Substitutions in a minibinder against nitrite reductase

A leucine on a strand of nitrite reductase from Lampropedia cohaerens marks this site: both ends of the starting 87-residue binder meet around it. All structures and binding effects here are computed predictions, not experimental findings.

Target: MHTVAPDPGTASAGWQPICPLAEIWLNTGVCALVQGRQIAIFHLPDGRLFAIDNYDPKSCANVLSRGILGDIAGEPVVASPIYKQHYQLRTGTCMEDEAITLRTYTVEVRDGVVWINV

Starting binder: MKDKLLDEEDQEELQNLQSELSDNVLEAYNGDPNKAQKLFQKIMAKIQGEEYDEDFEFEDEELSEVSKETIKKSAKKYIKLIKKLQQ

Modelled complex:
């Protein structure tokens, strides 16, 4: 629809609205389905948001949104609920196996709504 | 606004179908994890790219027609659920 008034600043073709921020409680993770992708979104106790693939290649399962949030040496991480390996939320890098890097997604809050650049 | 979050039931259902697909790919290669992983990643990338219409097709080498049909069947179940959940 050509009359849609998107604000194309950071809202390029990849930006998608996900949910109200209030639906992602502090210190929790949720899973979104966007364009066929399962994306885990984490709301840290300090208010930061991070988004990574929900798929854990070590366990071959889409489980990372249910992982345990933590901090290792100042880096926010999520521990897989299956095998305990840790993924850095900022980079997607598996700390126990540097050959594994999950896709990360940029997250913004716009007027109380969480947006992810897919 | 309709949110895009998945509840636990939807996540389990998607996981079950994805596991069925990966198991079928692994069996098609007689349990060879390297060949199976390569094909599985290609299939998942195609699904995530939304390059599927009335029939799901994928390129392969060395697979029997029976194995290809089994993989296509499980991939179509997964795609059908993805489409249902995103509407």
């Amino acid at each position: 629809m050509h009359t849609v008034a998107p604000d194309p600043g950071t809202a390029s073709a990849g930006w998608q609205p996900i949910c109200p921020l209030a639906e992602i409680w502090l210190n929790t993770g949720v899973c979104a389905l966007v364009q066929g992708r399962q994306i885990a979104i984490f709301h840290l106790p300090d208010g930061r948001l991070f988004a990574i693939d929900n798929y854990d290649p070590k366990s071959c399962a889409n489980v990372l949104s249910r992982g345990i949030l933590g901090d290792i040496a100042g880096e926010p991480v999520v521990a897989s609920p299956i095998y305990k390996q840790h993924y850095q939320l900022r980079t997607g890098t598996c700390m126990e196996d540097e050959a594994i890097t999950l896709r990360t997604y940029t997250v913004e809050v716009r007027d109380g709504v969480v947006w992810i650049n897919v | 606004m309709k949110d895009k979050l998945l509840d636990e039931e939807d996540q389990e259902e998607l996981q079950n179908l994805q596991s069925e697909l990966s198991d079928n790919v692994l069996e098609a290669y007689n349990g060879d994890p390297n060949k199976a992983q390569k094909l599985f990643q290609k299939i998942m990338a195609k699904i995530q790219g939304e390059e599927y219409d009335e029939d799901f097709e994928f390129e392969d080498e060395e697979l029997s027609e029976v194995s290809k049909e089994t993989i296509k069947k499980s991939a179509k179940k997964y795609i059908k659920l993805i489409k249902k959940l995103q509407q």

That leucine is target L33. Substitutions always refer to the binder, and each mutant is made from and compared with the current lead, initially the starting binder.

1. Does K4->F with L5->F leave predicted affinity intact? Result: No, it drops sharply. In the lead's opening loop, K4 pairs its backbone with target I18 and L33, while L5 rests against target C19, V30 and A32. The mutant has no reliable placement, perhaps because an aromatic ring crowds that patch.

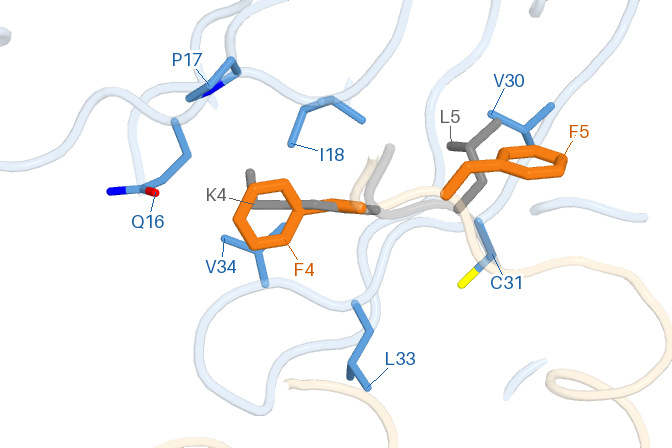
K4->F and L5->F near target I18, V30 and L33, with old side chains gray, new ones orange and target residues blue. Throughout, dashed lines are the polar contacts of just the one model drawn; the text follows the consensus of the predictions, so the two can differ.

2. Is the L14->S, L85->Y mutant likely to gain or lose affinity? Result: Likely to lose a great deal. L14, in the first helix, only grazes target Q38, while L85, in the third, leans on target L33. The mutant cannot be placed with confidence, and either substitution could be responsible.

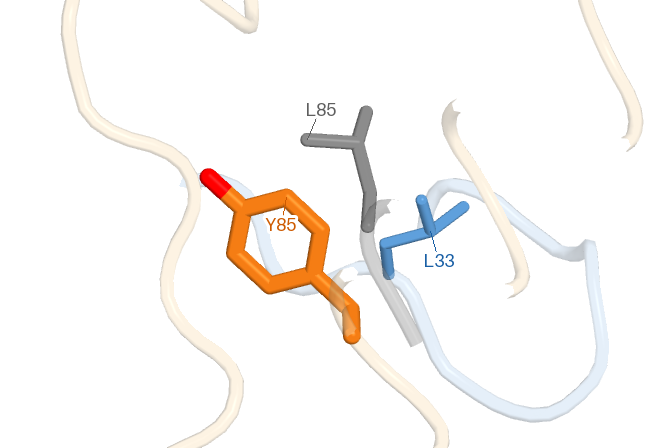
L85->Y beside target L33.

3. Is the Q15->E, Q18->N mutant a weaker or stronger partner? Result: Stronger, the prediction says. Both first-helix glutamines hydrogen-bond to target N62. E15 instead forms a salt bridge with target R66, while the shorter N18 keeps a bond to target N62 and adds the backbone of target C60. Charge pairing and a closer polar fit may both help. Both substitutions are carried forward.

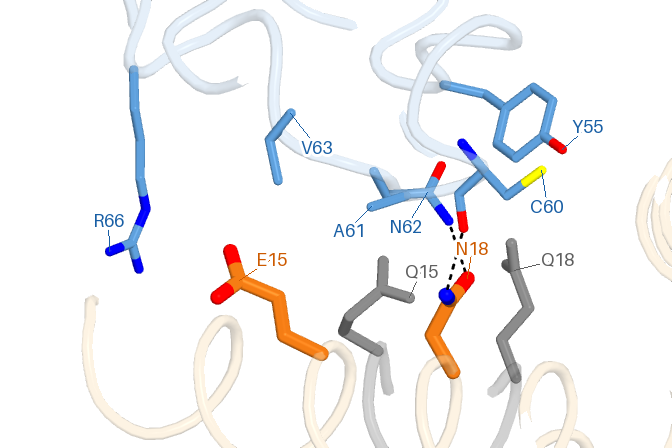
Q15->E and Q18->N near target C60, N62 and R66.

4. Does L14->F with Y78->L preserve predicted affinity? Result: No, it drops. F14 reaches target L33, but leucine at 78, in the third helix, cannot make tyrosine's hydrogen bond to target Q38. Binder E15 also trades its salt bridge for contact with target N62. These polar losses may outweigh the new packing.

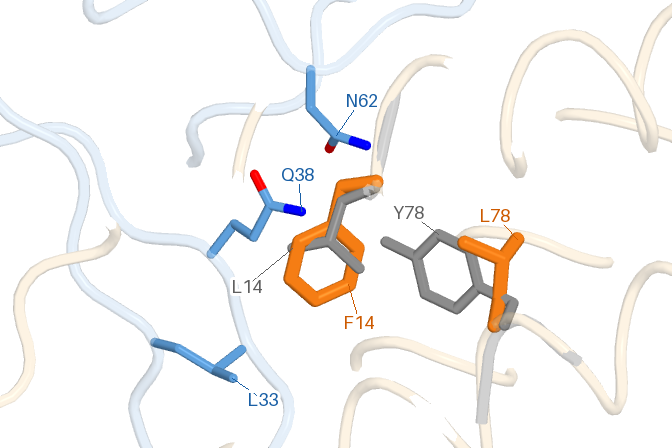
L14->F and Y78->L near target L33, Q38 and N62.

5. Would K4->E with L5->A be expected to gain or lose affinity? Result: To lose heavily. No dependable complex emerges. Alanine is probably too small to cover target C19, V30 and A32 as L5 does, and glutamate may suit nonpolar target I18 poorly.

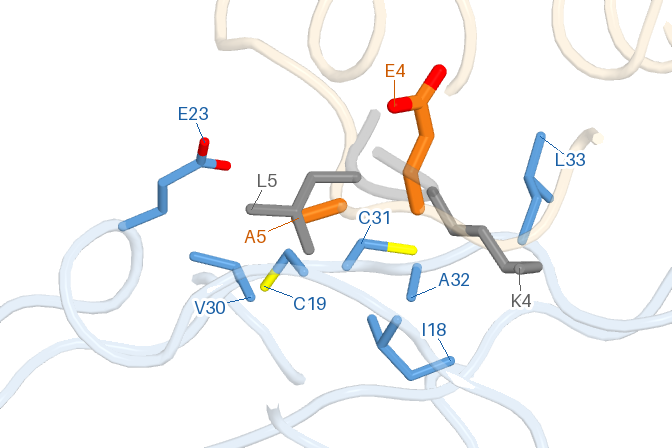
K4->E and L5->A near target I18, C19, V30 and A32.

6. Is the E15->A, Q86->L mutant a weaker or stronger partner? Result: Much weaker, as modelled. A15 has no charge to pair with target R66 and only brushes it. L86, ending the third helix, still meets target L33 but loses glutamine's hydrogen bonds to the backbone of target Q35 and G36. Either loss could matter.

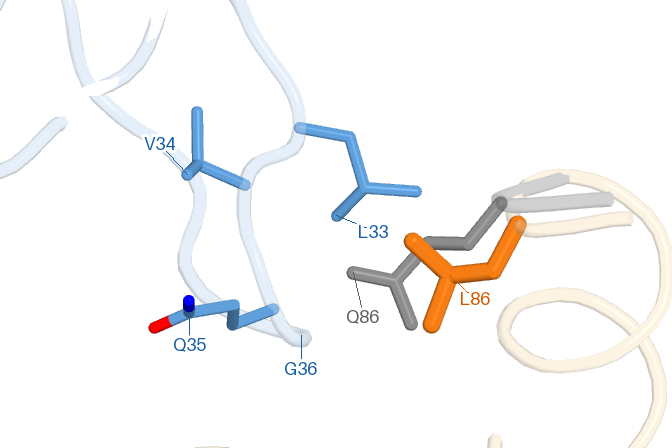
Q86->L beside target L33, Q35 and G36.

7. Is predicted affinity intact after L14->V with E15->D? Result: No, it falls. V14 still skims target Q38, and D15 keeps the salt bridge to target R66. However, binder N18 loses its bond to target C60, and binder Q37 its bond to target P57. The shorter side chains may shift how the helices sit.

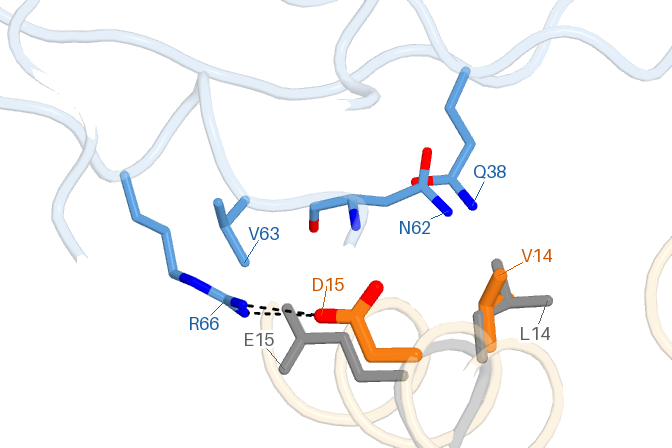
E15->D and L14->V near target Q38, N62 and R66.

8. Is the L5->I, L6->F mutant likely to gain or lose affinity? Result: Likely to lose a lot. In the lead, L6 pairs its backbone with target C31 and nestles against target C31, L33 and Q38. The mutant's placement is uncertain. Both replacements are hydrophobic, which suggests that shape matters too.

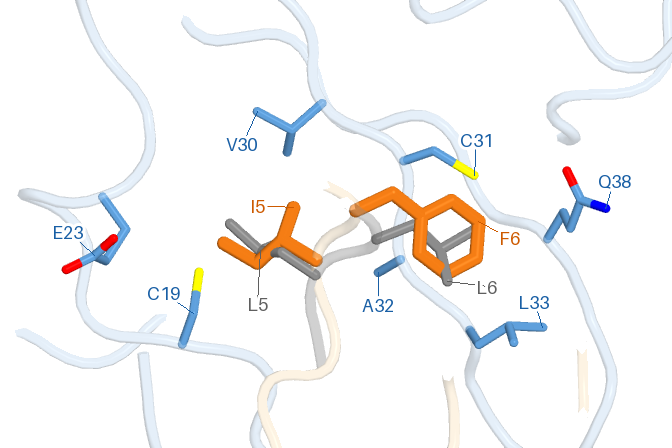
L5->I and L6->F near target C19, C31, A32 and L33.

9. Does K4->L with P33->L make a weaker or stronger partner? Result: Stronger, by prediction. L4 gives up a hydrogen bond to target P17 but keeps the backbone pairing and lies against target I18, a natural neighbor for leucine. Binder position 33 makes no lasting target contact either way, though replacing proline might steady the second helix. The credit cannot be divided, and both substitutions join the lead.

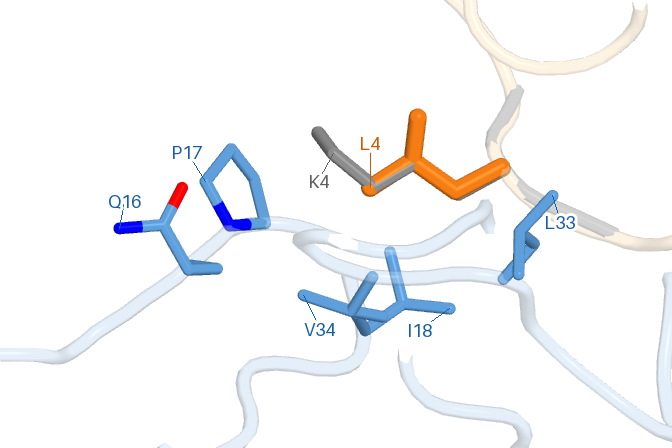
K4->L near target P17, I18 and L33.

10. Does E15->Y with N18->W leave predicted affinity intact? Result: No, it falls steeply. The mutant finds no convincing position. Large rings replace the acid that pairs with target R66 and the amide that bonds to target C60 and N62, and they probably fit this polar region badly.

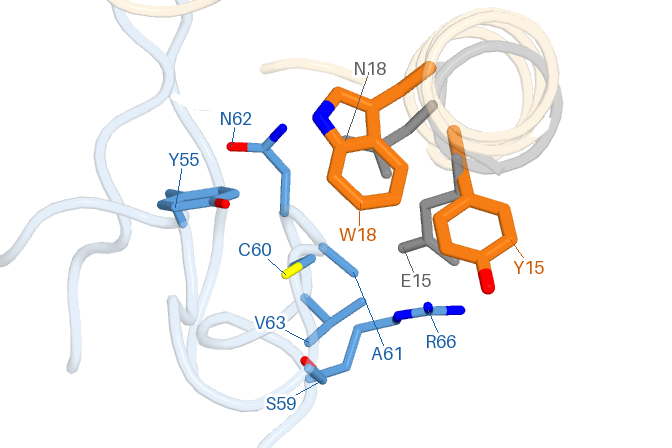
N18->W and E15->Y near target C60, N62 and R66.

11. Should I82->F with Q86->E be expected to gain or lose affinity? Result: To lose substantially. Both third-helix positions still touch target L33, F82 adds target G36, and E86 keeps the hydrogen bond to that glycine's backbone. Binder L6 slips off target Q38, but the contacts hardly explain so large a loss.

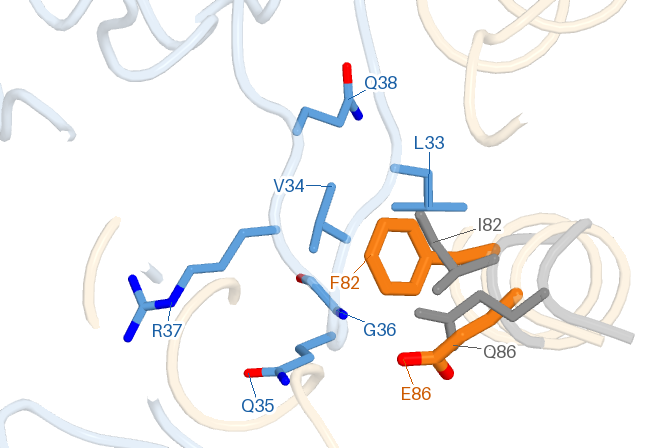
Q86->E and I82->F near target L33 and G36.

12. Is the D3->N, L6->M mutant a weaker or stronger partner? Result: Far weaker, in the model. N3 replaces a like-charge encounter with target E23 by a hydrogen bond, and M6 keeps leucine's contacts. Binder Q11 loses its bond to target S65 and binder E15 leaves target V63, yet the size of the drop remains unexplained.

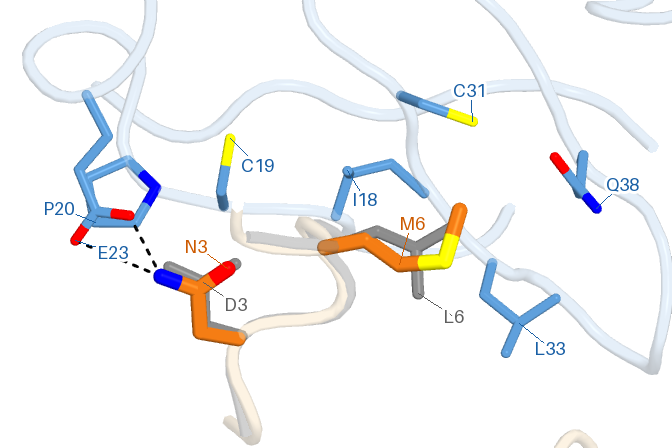
L6->M and D3->N near target E23, C31 and L33.

13. Does predicted affinity survive L4->I with L5->Q? Result: No, it drops sharply. No trustworthy arrangement is found. Glutamine brings a polar amide to the nonpolar patch at target C19, V30 and A32, which seems more disruptive than offering target I18 an isomer of leucine.

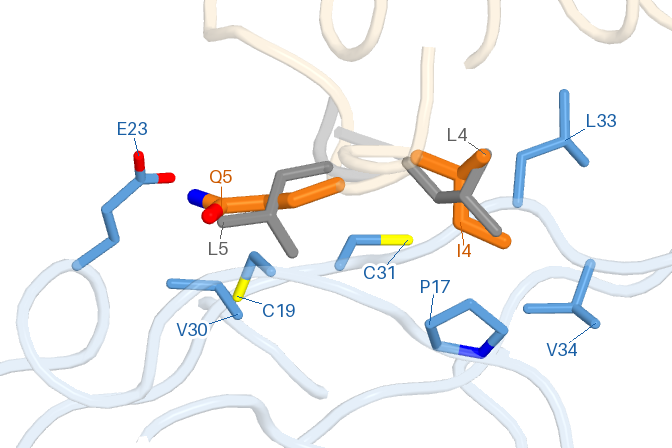
L5->Q and L4->I near target C19, V30 and L33.

14. Is the L5->Y, L14->H mutant likely to gain or lose affinity? Result: Likely to lose heavily. Its position on the target is unresolved. Tyrosine may be too bulky for the space L5 fills, although histidine could also disturb the first helix near target Q38.

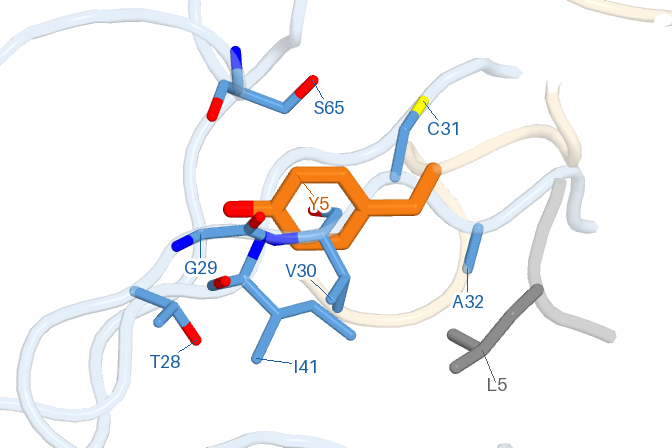
L5->Y near target V30, C31 and A32, with the mutant laid onto the earlier design's pose.

15. Is the L4->F, N18->D mutant a weaker or stronger partner? Result: Weaker, the model suggests. F4 keeps the backbone pairing and spreads over target P17, I18 and V34. D18 still bonds to target N62 but loses the backbone of target C60, plausibly because it lacks asparagine's hydrogen-bond donor. That F4 fits here points toward L5->F as the larger problem in mutant 1.

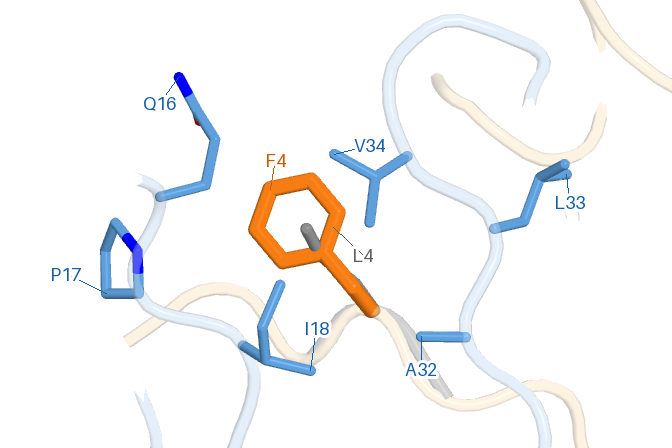
L4->F near target P17, I18 and V34.

16. Does L6->R with E15->L keep predicted affinity intact? Result: No, it plunges. The mutant has no credible docked position. Arginine puts a charge beside nonpolar target C31 and L33, while leucine cannot form the salt bridge to target R66. Both may hurt.

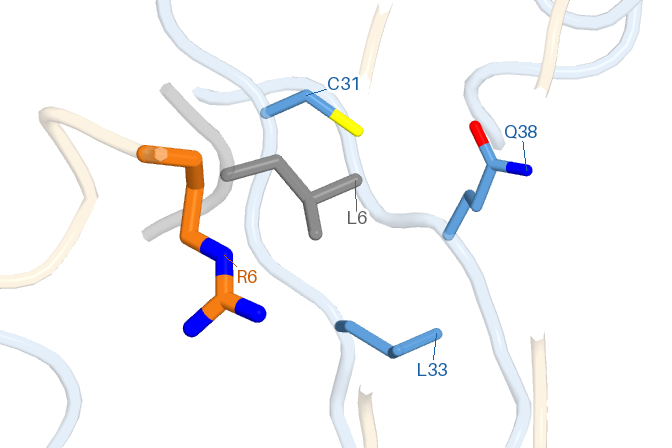
L6->R near target C31, L33 and Q38, with the mutant laid onto the earlier design's pose.

17. Would M1->K with Y78->V be expected to gain or lose affinity? Result: To lose a great deal. M1 lies against target P17, C19 and V113, and Y78 hydrogen-bonds to target Q38 and N62. Neither replacement stays in touch with the target, so a hydrophobic anchor and a polar one seem to go together.

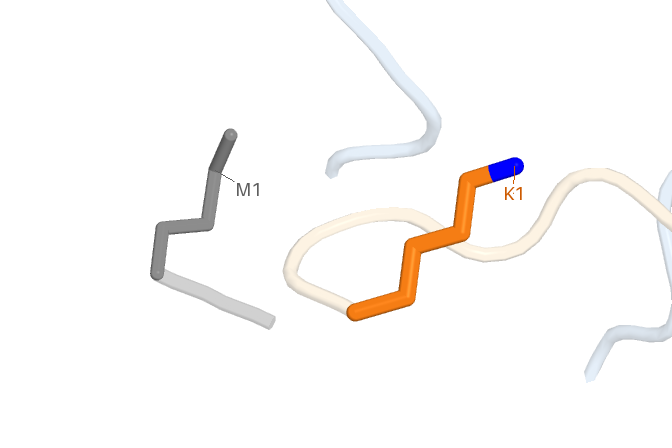
M1->K, with the old binder laid onto the new pose and no target residue close enough to be drawn.

18. Is the Q11->M, F40->M mutant a weaker or stronger partner? Result: Much stronger, as predicted. In the first helix, M11 exchanges glutamine's hydrogen bond to target S65 for packing against target C31 and R66. In the second, M40 keeps phenylalanine's contact with target C60 but leaves target Y55. Binder E8 gains a salt bridge to target R66, and binder N18 a bond to the backbone of target N62. Flexible methionines may let the helices settle closer, though neither is tested alone. Both are kept.

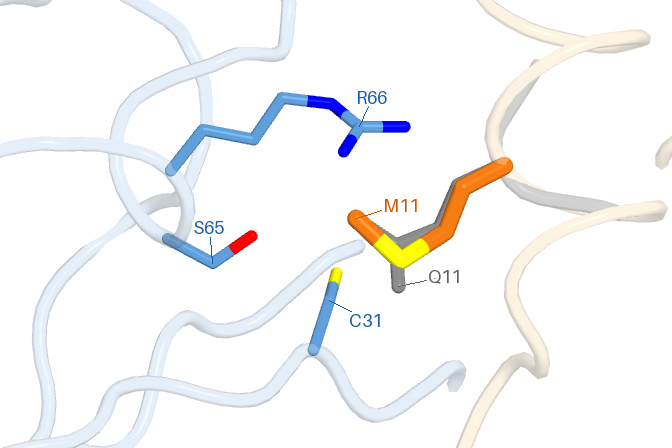
Q11->M near target C31, S65 and R66.

Mutant 18 is the best design overall and is predicted to bind far better than the start. It carries K4->L, Q11->M, Q15->E, Q18->N, P33->L and F40->M.

Final binder: MKDLLLDEEDMEELENLNSELSDNVLEAYNGDLNKAQKLMQKIMAKIQGEEYDEDFEFEDEELSEVSKETIKKSAKKYIKLIKKLQQ

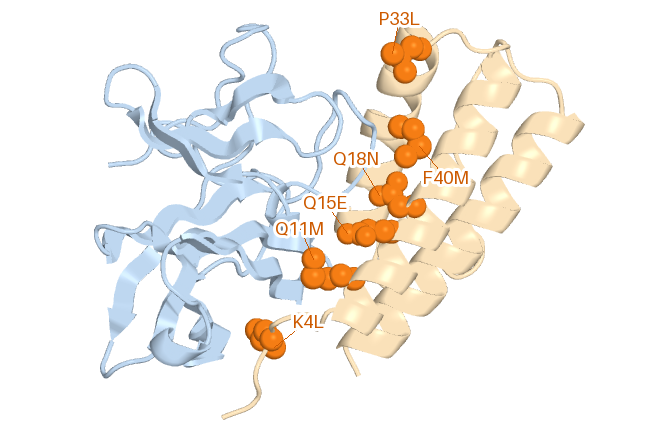
The whole final complex, with the target pale blue, the binder pale orange and side chains that differ from the start as orange spheres.

The predictions favor an opening loop that pairs its backbone with target I18, C31 and L33, with methionine at binder position 1 and leucines at 4, 5 and 6. L5 looks especially demanding, since every mutant that replaces it loses a reliable placement. Around target R66 they favor binder E8 and E15 for charge pairing and M11 for packing. The target loop at C60 and N62 suits a short amide at binder position 18, with M40 alongside. In the third helix, Y78 supplies hydrogen bonds to target Q38 and N62, while I82 and Q86 cover target L33.

The predictions disfavor charge at binder positions 1 and 6, large rings at 15 and 18, loss of the tyrosine at 78, and replacement of L14 despite its slight contact. Because every substitution comes with a partner, each preference for a single position remains an inference.